# Minibinder variants against an (S)-ureidoglycine aminohydrolase cupin domain-containing protein

The target is a bacterial (S)-ureidoglycine aminohydrolase cupin domain-containing protein.

Target sequence: MSKIIPIAVEQSFLDGIGLVTNAPSEGEDNIEVQDGEHIENSSHIFHTGKIMVAVYQAGPGKVHIDNAAYDEFVHILEGRLILTPDDGGTFEFKKGDSLVVPKGYTGYWHMPEKYRELIVIDTDELQSE

Starting binder sequence: SSSEMHLLASGLILFEAGKISSLEIEGLSYEELKTLHLYVAFLYSRYKSKARKQAAKALRDAIDYYEENHNGKPFVVEVKNDKGEVAIIRLK

Folding the sequences together gives this model.
């Protein structure tokens, strides 16, 4: 039987060390790629339970999100994030900022440079995918 | 481990994209199957593609089938890509 013990969010992964590069995917439905057809991305997942806690690194690049499936807490570790909802406005965040991207968000997710974040998301919403 | 789950997730995505023609995933527990689905669903949520959507759906379907039909014996789920090639997921 597994013990229930705390799970560390190790600093080395937050610094971008040891992240696993995710497989590229062709025929991208939501990428607005300025210099190519692929946005390089890597991650490390610390925990999957009622929440998923992960480091995600990507870009540079720009994607369109259509009706985000879940509330997402984001803490930015490196780079900048520019969110441009289809309904208007431009919201820029940088290293050290924290934000919530709410369920239902429809708009652009633009990383003008290499970008890394710590995230927390609800796994019940992921399971419906 | 996270690295093992990423490798399996990548393999299934590449299979759905038609980049590899066969894939066998062996020895998954029910909990590992659910974890693999969460990894693929997370990747799809970040970077939407047809292959990632198909991989997430295949894993969701496998979980649903397992929950409805599992009787404590190992069984096999088959996943077919758009080329008609077959990947095998073996559950313990």
């Amino acid at each position: 039987m597994s013990k229930i013990i705390p799970i560390a969010v190790e600093q080395s992964f937050l610094d971008g060390i040891g992240l696993v590069t995710n497989a590229p995917s062709e025929g991208e439905d939501n990428i607005e790629v300025q210099d190519g057809e692929h946005i390089e991305n890597s991650s490390h997942i610390f925990h999957t339970g009622k929440i998923m806690v992960a480091v995600y690194q990507a870009g540079p690049g720009k994607v369109h999100i259509d009706n985000a499936a879940y509330d997402e807490f984001v803490h930015i570790l490196e780079g900048r994030l520019i969110l441009t909802p289809d309904d208007g406005g431009t919201f820029e965040f940088k290293k050290g900022d924290s934000l919530v991207v709410p369920k239902g968000y429809t708009g652009y997710w633009h990383m003008p440079e290499k970008y890394r974040e710590l995230i927390v998301i609800d796994t019940d919403e992921l399971q419906s995918e | 481990s996270s690295s093992e789950m990423h490798l399996l997730a990548s393999g299934l995505i590449l299979f759905e994209a038609g980049k590899i023609s066969s894939l066998e995933i062996e020895g998954l527990s029910y909990e590992e199957l659910k974890t693999l689905h969460l990894y693929v669903a997370f990747l799809y949520s970040r970077y939407k593609s047809k292959a990632r959507k198909q991989a997430a759906k295949a894993l969701r379907d496998a979980i649903d089938y397992y929950e409805e039909n599992h009787n404590g014996k190992p069984f096999v789920v088959e996943v077919k890509n758009d080329k008609g090639e077959v990947a095998i997921i073996r559950l313990k």

All structures here are computer models, and the effects on binding are predicted from them rather than measured.

## The second helix and its neighbors

The first design has aspartate in place of Phe42, in the binder's second helix. The predicted effect on binding, judged against the starting design, is a large reduction. Phe42 rests against the target's Met52, Tyr56, Ile119 and Ile121, whereas the aspartate variant cannot be placed on the target with confidence. Losing the ring and bringing a charge to this hydrophobic patch are probably both costly. The starting design remains the baseline, the best design so far, on which each substitution is made.

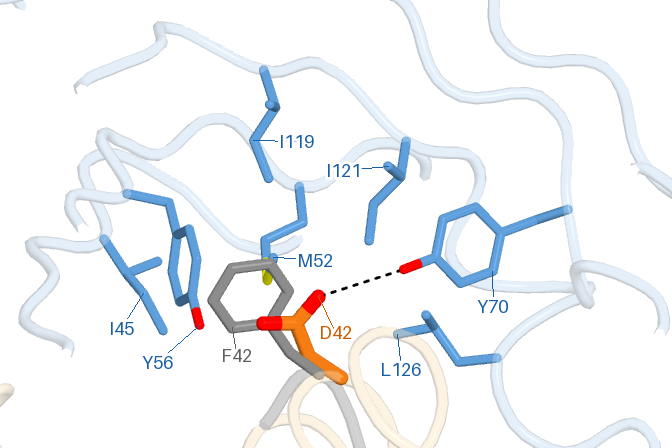
Aspartate (orange) in place of binder Phe42 (gray), with target residues in blue, including Met52, Tyr56, Ile119 and Ile121. Dashes in these pictures mark polar contacts in a single prediction; the text follows the consensus of the predictions, so the two can differ.

Alanine in place of Ser49, in the loop after the second helix, has preserved binding as its predicted consequence. The serine hydrogen bonds to target Ser25, while alanine makes no consistent contact. That bond appears dispensable, perhaps because water can take its place. The baseline keeps Ser49.

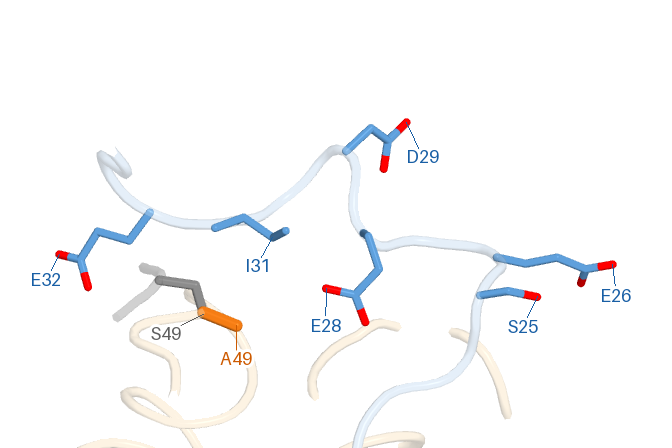
Alanine in place of binder Ser49, near target Ser25, Glu28 and Asp29.

Given lysine in place of Tyr39, in the second helix, binding is expected to be diminished. Tyrosine lies against target Ile45 and Thr48, and lysine keeps only Ile45. Binder Leu38 picks up Thr48, but binder His6 loses its hydrogen bond to target Ser43 and its contact with Ile45. A flexible, charged chain likely covers this strand less well than a ring does, and Tyr39 stays.

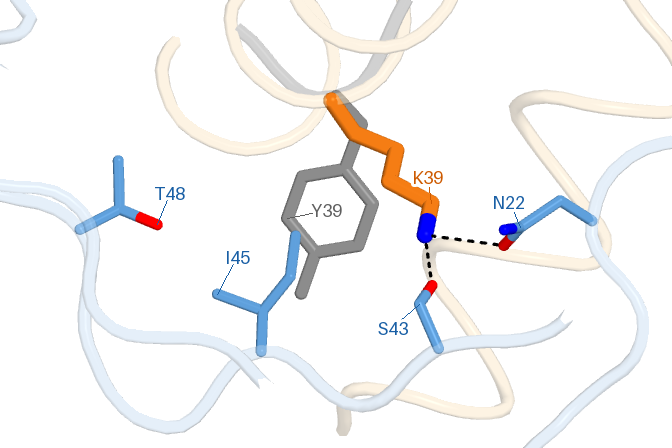
Lysine in place of binder Tyr39, with target Ser43, Ile45 and Thr48.

The design with histidine in place of Arg60, in the third helix, may well bind as tightly as the baseline, according to the prediction. Arginine hydrogen bonds to the backbone of target Gln127, which the shorter histidine only grazes. The salt bridge from binder Lys19 to target Glu26 also goes, as does the contact of binder Lys48 with target Asn30. None of these seems essential, and the baseline is unchanged.

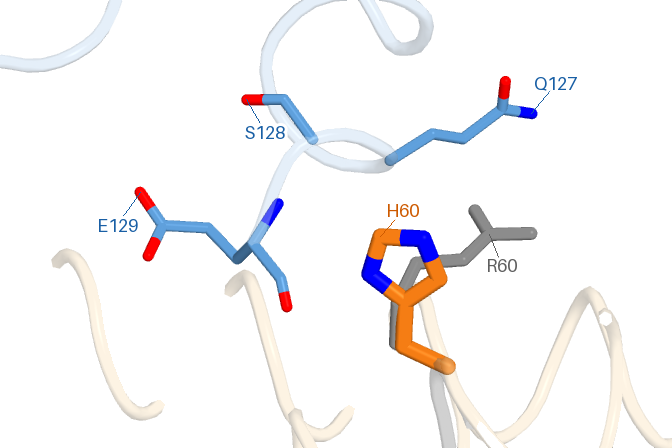
Histidine in place of binder Arg60, beside target Gln127, Ser128 and Glu129.

## Positions facing the target's loops

With asparagine in place of Ser10, in the first helix, the target is predicted to be bound better than by the baseline. Serine hardly reaches target Asn22 and Ala23. Asparagine sits against both and hydrogen bonds to the backbone of target Thr21 and Ala23, suggesting that its longer side chain bridges a gap to the loop. Meanwhile, binder His6 shifts its packing from target Ile45 to Ser43, and binder Lys48 leaves target Asn30. This design becomes the baseline.

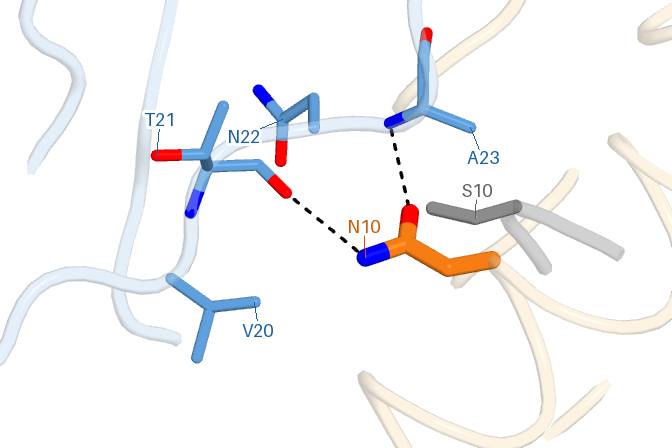
Asparagine in place of binder Ser10, alongside target Val20, Thr21, Asn22 and Ala23.

The next design has threonine in place of Tyr47, in the loop after the second helix, and is computed to be as tight a binder as the baseline. Tyrosine touches target Ile39 and hydrogen bonds to its backbone. Threonine merely skims target Glu28, Asn30, Asn41 and Tyr56, and binder Phe42 loses contact with target Ile45. The lost contacts apparently contribute little, but with no gain the substitution is not adopted.

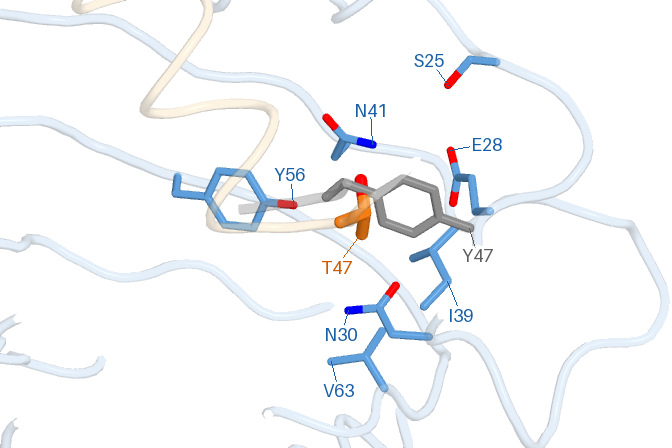
Threonine in place of binder Tyr47, among target Glu28, Asn30, Ile39, Asn41 and Tyr56.

## Side chains along and just beyond the second helix

The modelled effect of phenylalanine in place of Arg46, in the second helix, is a reduction in binding relative to the baseline. Both side chains lie against target Tyr56, but only arginine forms salt bridges with target Glu72 and Glu117. Packing alone seems unable to replace a positive charge beside these carboxylates, so Arg46 is retained.

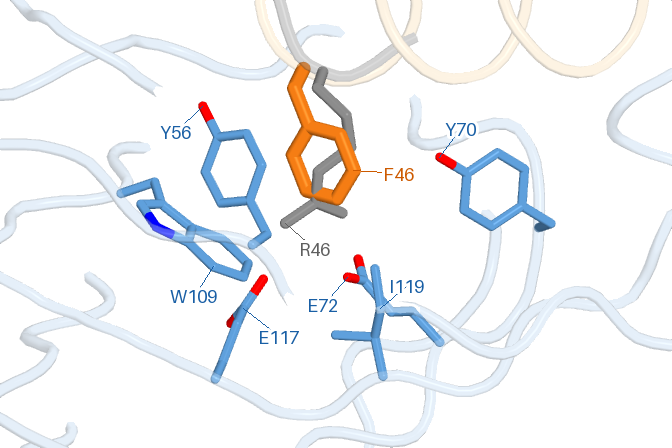
Phenylalanine in place of binder Arg46, with target Tyr56, Glu72 and Glu117.

For tyrosine in place of Leu38, earlier in that helix, the predicted consequence is weakened binding. Leucine fits against target Thr123, Leu126 and Gln127. Tyrosine keeps those partners, adds target Thr48 and hydrogen bonds to Gln127, so the contacts do not explain the loss. The larger, rigid ring may fit awkwardly here. The baseline keeps leucine.

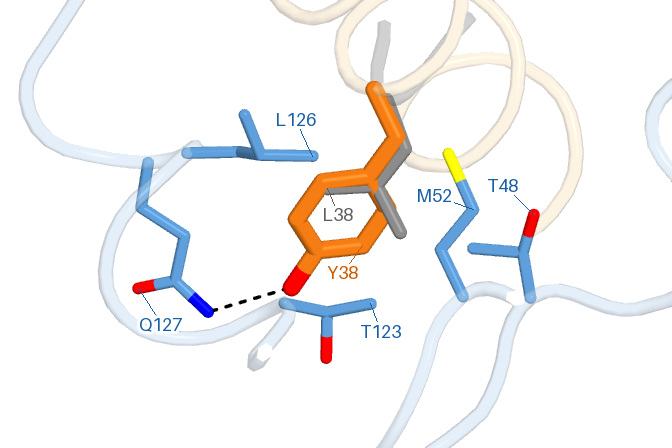
Tyrosine in place of binder Leu38, near target Thr48, Thr123, Leu126 and Gln127.

Given histidine in place of Tyr44, also in the second helix, binding is expected to be unaltered. Tyrosine leans on Glu129, the last residue of the target chain, while histidine finds no stable partner. Chain ends are often mobile, which may be why this contact counts for little. Tyr44 stays.

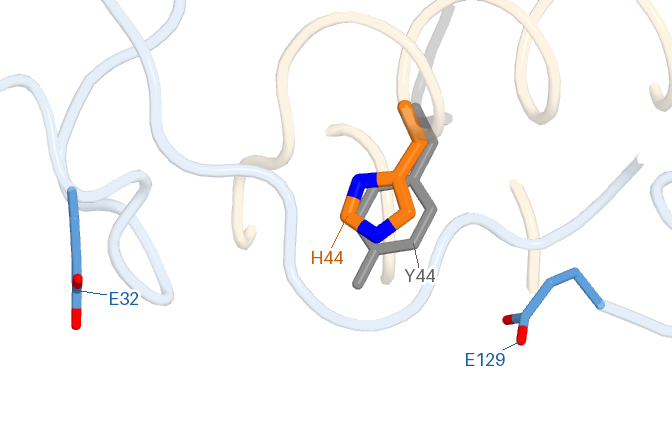
Histidine in place of binder Tyr44, with target Glu32 and Glu129.

Taken alone, phenylalanine in place of Tyr47 may well leave predicted binding as tight as the baseline's. Without the hydroxyl, this loop residue loses its hydrogen bond to the backbone of target Ile39, and the ring settles among target Glu28, Ile31, Ile39, Asn41 and Val63. Together with the threonine result, this points to a tolerant position. The baseline is unchanged.

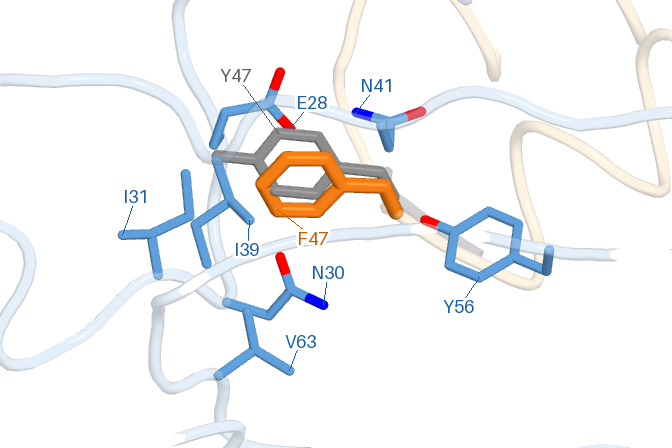
Phenylalanine in place of binder Tyr47, among target Glu28, Ile31, Ile39, Asn41 and Val63.

With phenylalanine in place of Tyr39, in the second helix, the target is predicted to be bound as well as by the baseline. Either ring covers target Ile45. Nearby, binder Ser2 and His6 gain contact with target His44, and His6 trades its hydrogen bond to target Asn22 and its packing against Ser43 for a bond to the Ser43 backbone. Binder Phe42 loses Ile45. Set beside the lysine result, this suggests that the ring matters more than the hydroxyl. Tyr39 is kept.

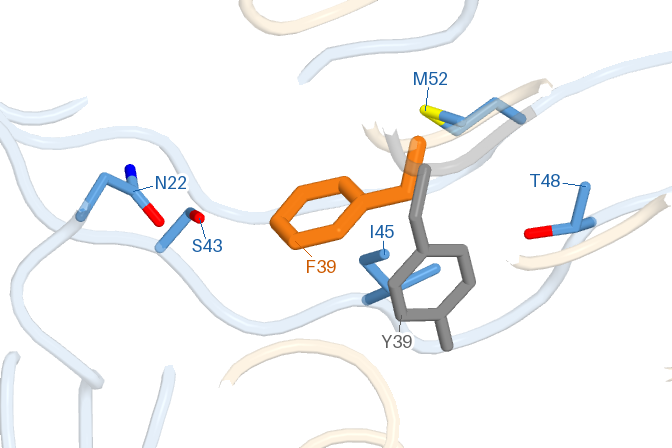
Phenylalanine in place of binder Tyr39, beside target Asn22, Ser43 and Ile45.

## The second and third helices

Next comes arginine in place of Lys53, in the third helix, giving a design computed to bind as tightly as the baseline. Neither side chain keeps in touch with the target, which fits the neutral result. A salt bridge appears between binder Lys48 and target Glu32 without evident benefit, and the substitution is set aside.

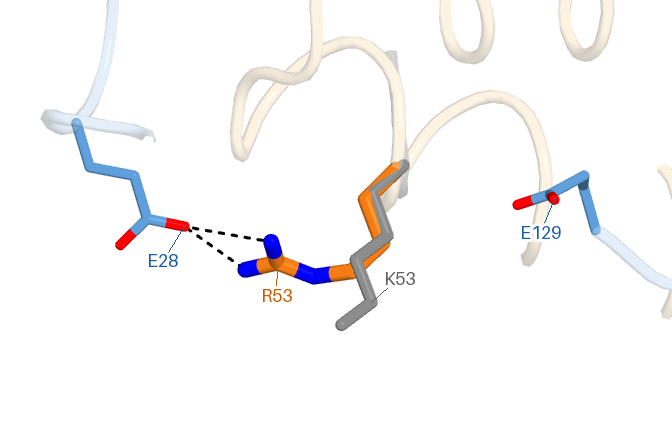
Arginine in place of binder Lys53, with target Glu28 and Glu129.

Judged against the baseline, aspartate in place of Arg46, in the second helix, reduces predicted binding. Contact with target Tyr56 survives, but the salt bridges to target Glu72 and Glu117 vanish, and those glutamates may repel the new carboxylate. Binder Tyr47 also stops packing against target Ile39, while binder Lys48 regains target Asn30. Since phenylalanine also falls short here, the missing positive charge is the likely common cause. Arg46 stays.

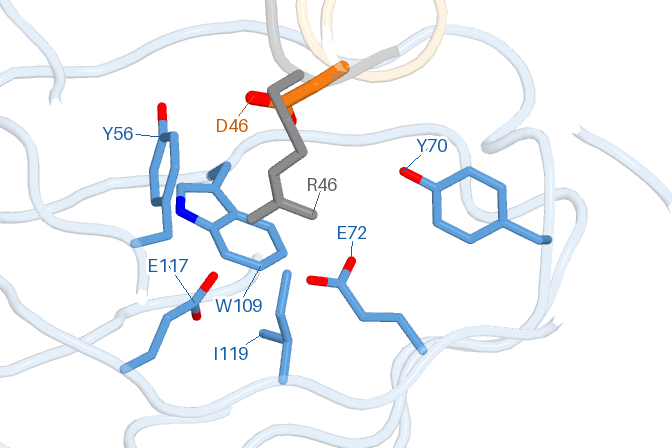
Aspartate in place of binder Arg46, near target Tyr56, Glu72 and Glu117.

The predicted consequence of lysine in place of Arg52, in the third helix, is strengthened binding. Arginine hydrogen bonds to the backbone of target Ala23, whereas lysine bonds to target Ser25. The charge is the same, so the slimmer side chain may simply suit this loop better, though the exchange of partners does not establish why. Lys52 joins Asn10 in the baseline.

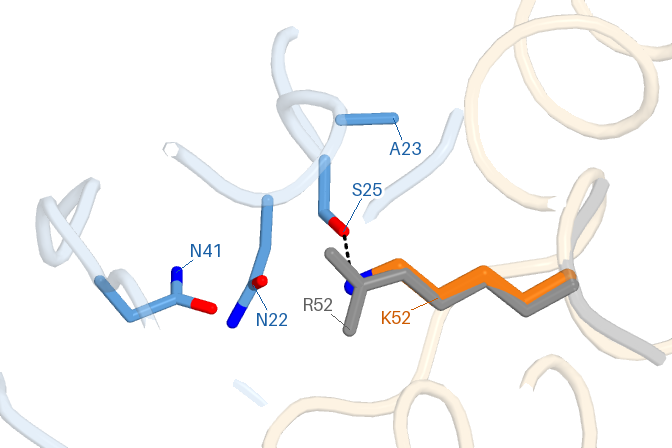
Lysine in place of binder Arg52, alongside target Asn22, Ala23 and Ser25.

Given alanine in place of His37, in the second helix, binding is expected to match the new baseline's. Histidine rests on target Gln127, which alanine scarcely reaches. Elsewhere, binder Phe42 gains contact with target Ser43 and Ala54, and the backbone of binder Tyr47 hydrogen bonds to target Ser25. Either the histidine contact is minor or these gains offset its loss. His37 is retained.

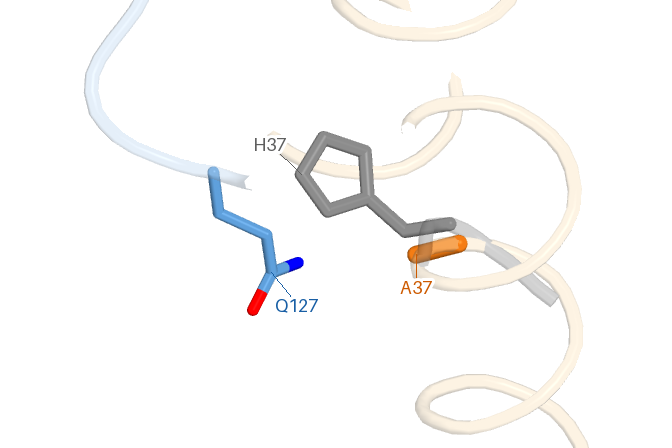
Alanine in place of binder His37, next to target Gln127.

On its own, lysine in place of Arg60, in the third helix, may well give the same modelled affinity as the baseline. In this baseline arginine only brushes target Gln127, and lysine has no lasting contact. As with histidine here, there seems little to lose, and the baseline keeps arginine.

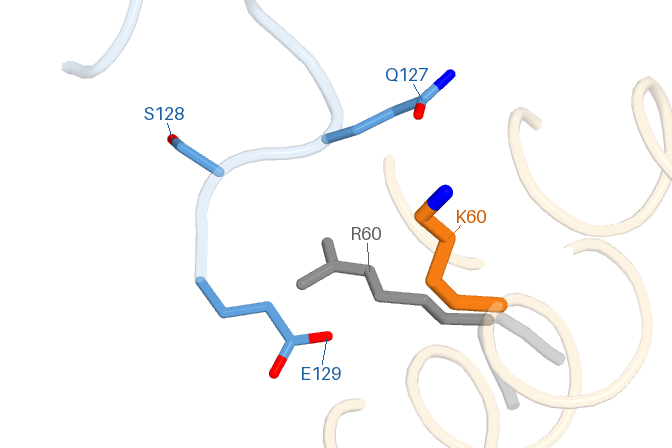
Lysine in place of binder Arg60, with target Gln127, Ser128 and Glu129.

With tyrosine in place of Phe42, in the second helix, the target is expected to be bound as well as by the baseline. The ring still meets target Ile45, Met52 and Ile119, gives up Ile121, and now touches and hydrogen bonds to target Ser43. Binder Tyr47 also reaches target Val63. Unlike aspartate, tyrosine preserves most of the hydrophobic packing, which probably explains why it is tolerated. Phe42 stays.

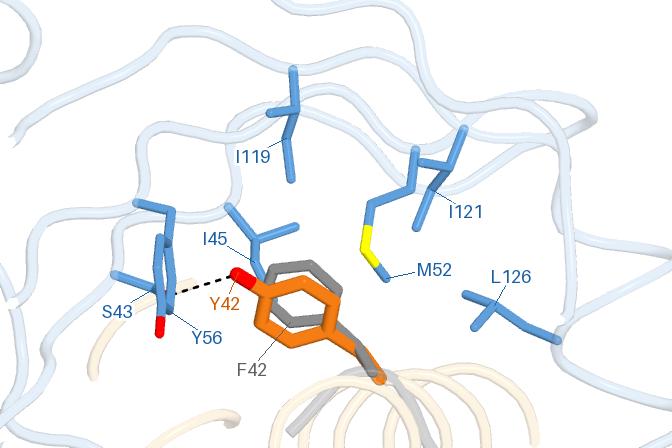
Tyrosine in place of binder Phe42, among target Ser43, Ile45, Met52, Ile119 and Ile121.

The design with glutamine in place of Leu43, in the second helix, is computed to be a tighter binder than the baseline. Both side chains lie against target Asn22, but the glutamine amide also hydrogen bonds to the backbone of target Ala23. In addition, binder Leu14 meets target Pro24, and binder Lys52 touches Ala23 and bonds to its backbone. A hydrogen bond donor probably suits the loop's exposed carbonyls better than a hydrocarbon does. The substitution is carried forward.

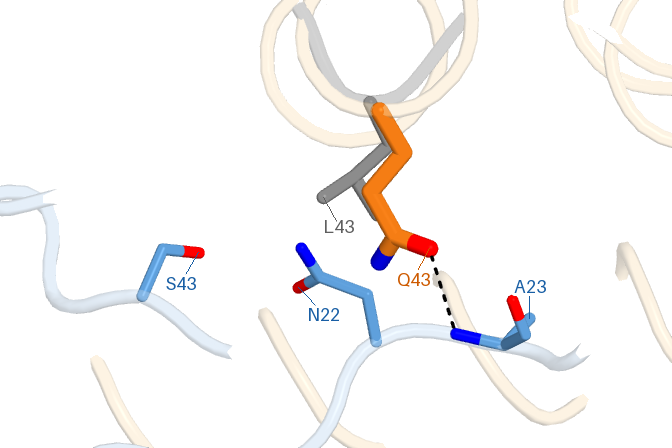
Glutamine in place of binder Leu43, near target Asn22, Ala23 and Ser43.

## The whole interface

The best design combines asparagine in place of Ser10, glutamine in place of Leu43 and lysine in place of Arg52. It is predicted to bind far better than the starting design, and its interface is modelled with confidence.

Final binder sequence: SSSEMHLLANGLILFEAGKISSLEIEGLSYEELKTLHLYVAFQYSRYKSKAKKQAAKALRDAIDYYEENHNGKPFVVEVKNDKGEVAIIRLK

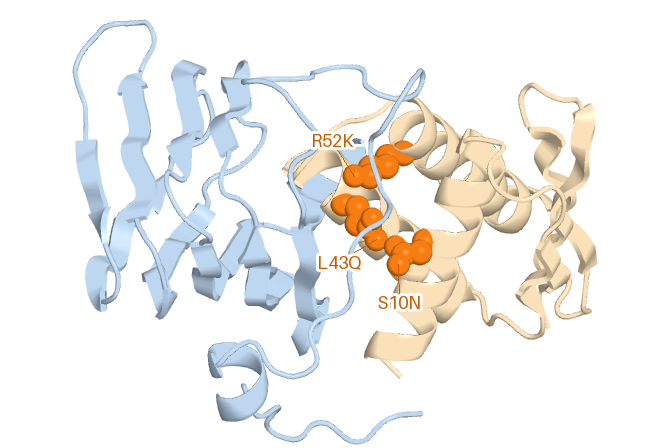
The final complex, with the target in pale blue, the binder in pale orange and the side chains that differ from the start as orange spheres.

The predictions favor a binder anchored by its second helix. Position 42 calls for an aromatic ring, phenylalanine or tyrosine, on the hydrophobic patch around target Met52 and Ile119. Position 39 likewise accepts either ring against target Ile45. Arginine at position 46 pairs with target Glu72 and Glu117, and leucine is preferred to tyrosine at position 38, beside target Leu126.

The predicted gains all lie along the target loop from Thr21 to Ser25. This stretch favors side chains able to donate hydrogen bonds, particularly to its backbone: asparagine at binder position 10, glutamine at 43 and lysine at 52. Binder positions 37, 44, 47, 49, 53 and 60 tolerate the substitutions tried, without benefiting from them.

The predictions argue against trading the rings at positions 39 and 42 for charged side chains, removing the positive charge at 46, or assuming that a bulkier residue with more contacts, such as tyrosine at 38, will make a better design.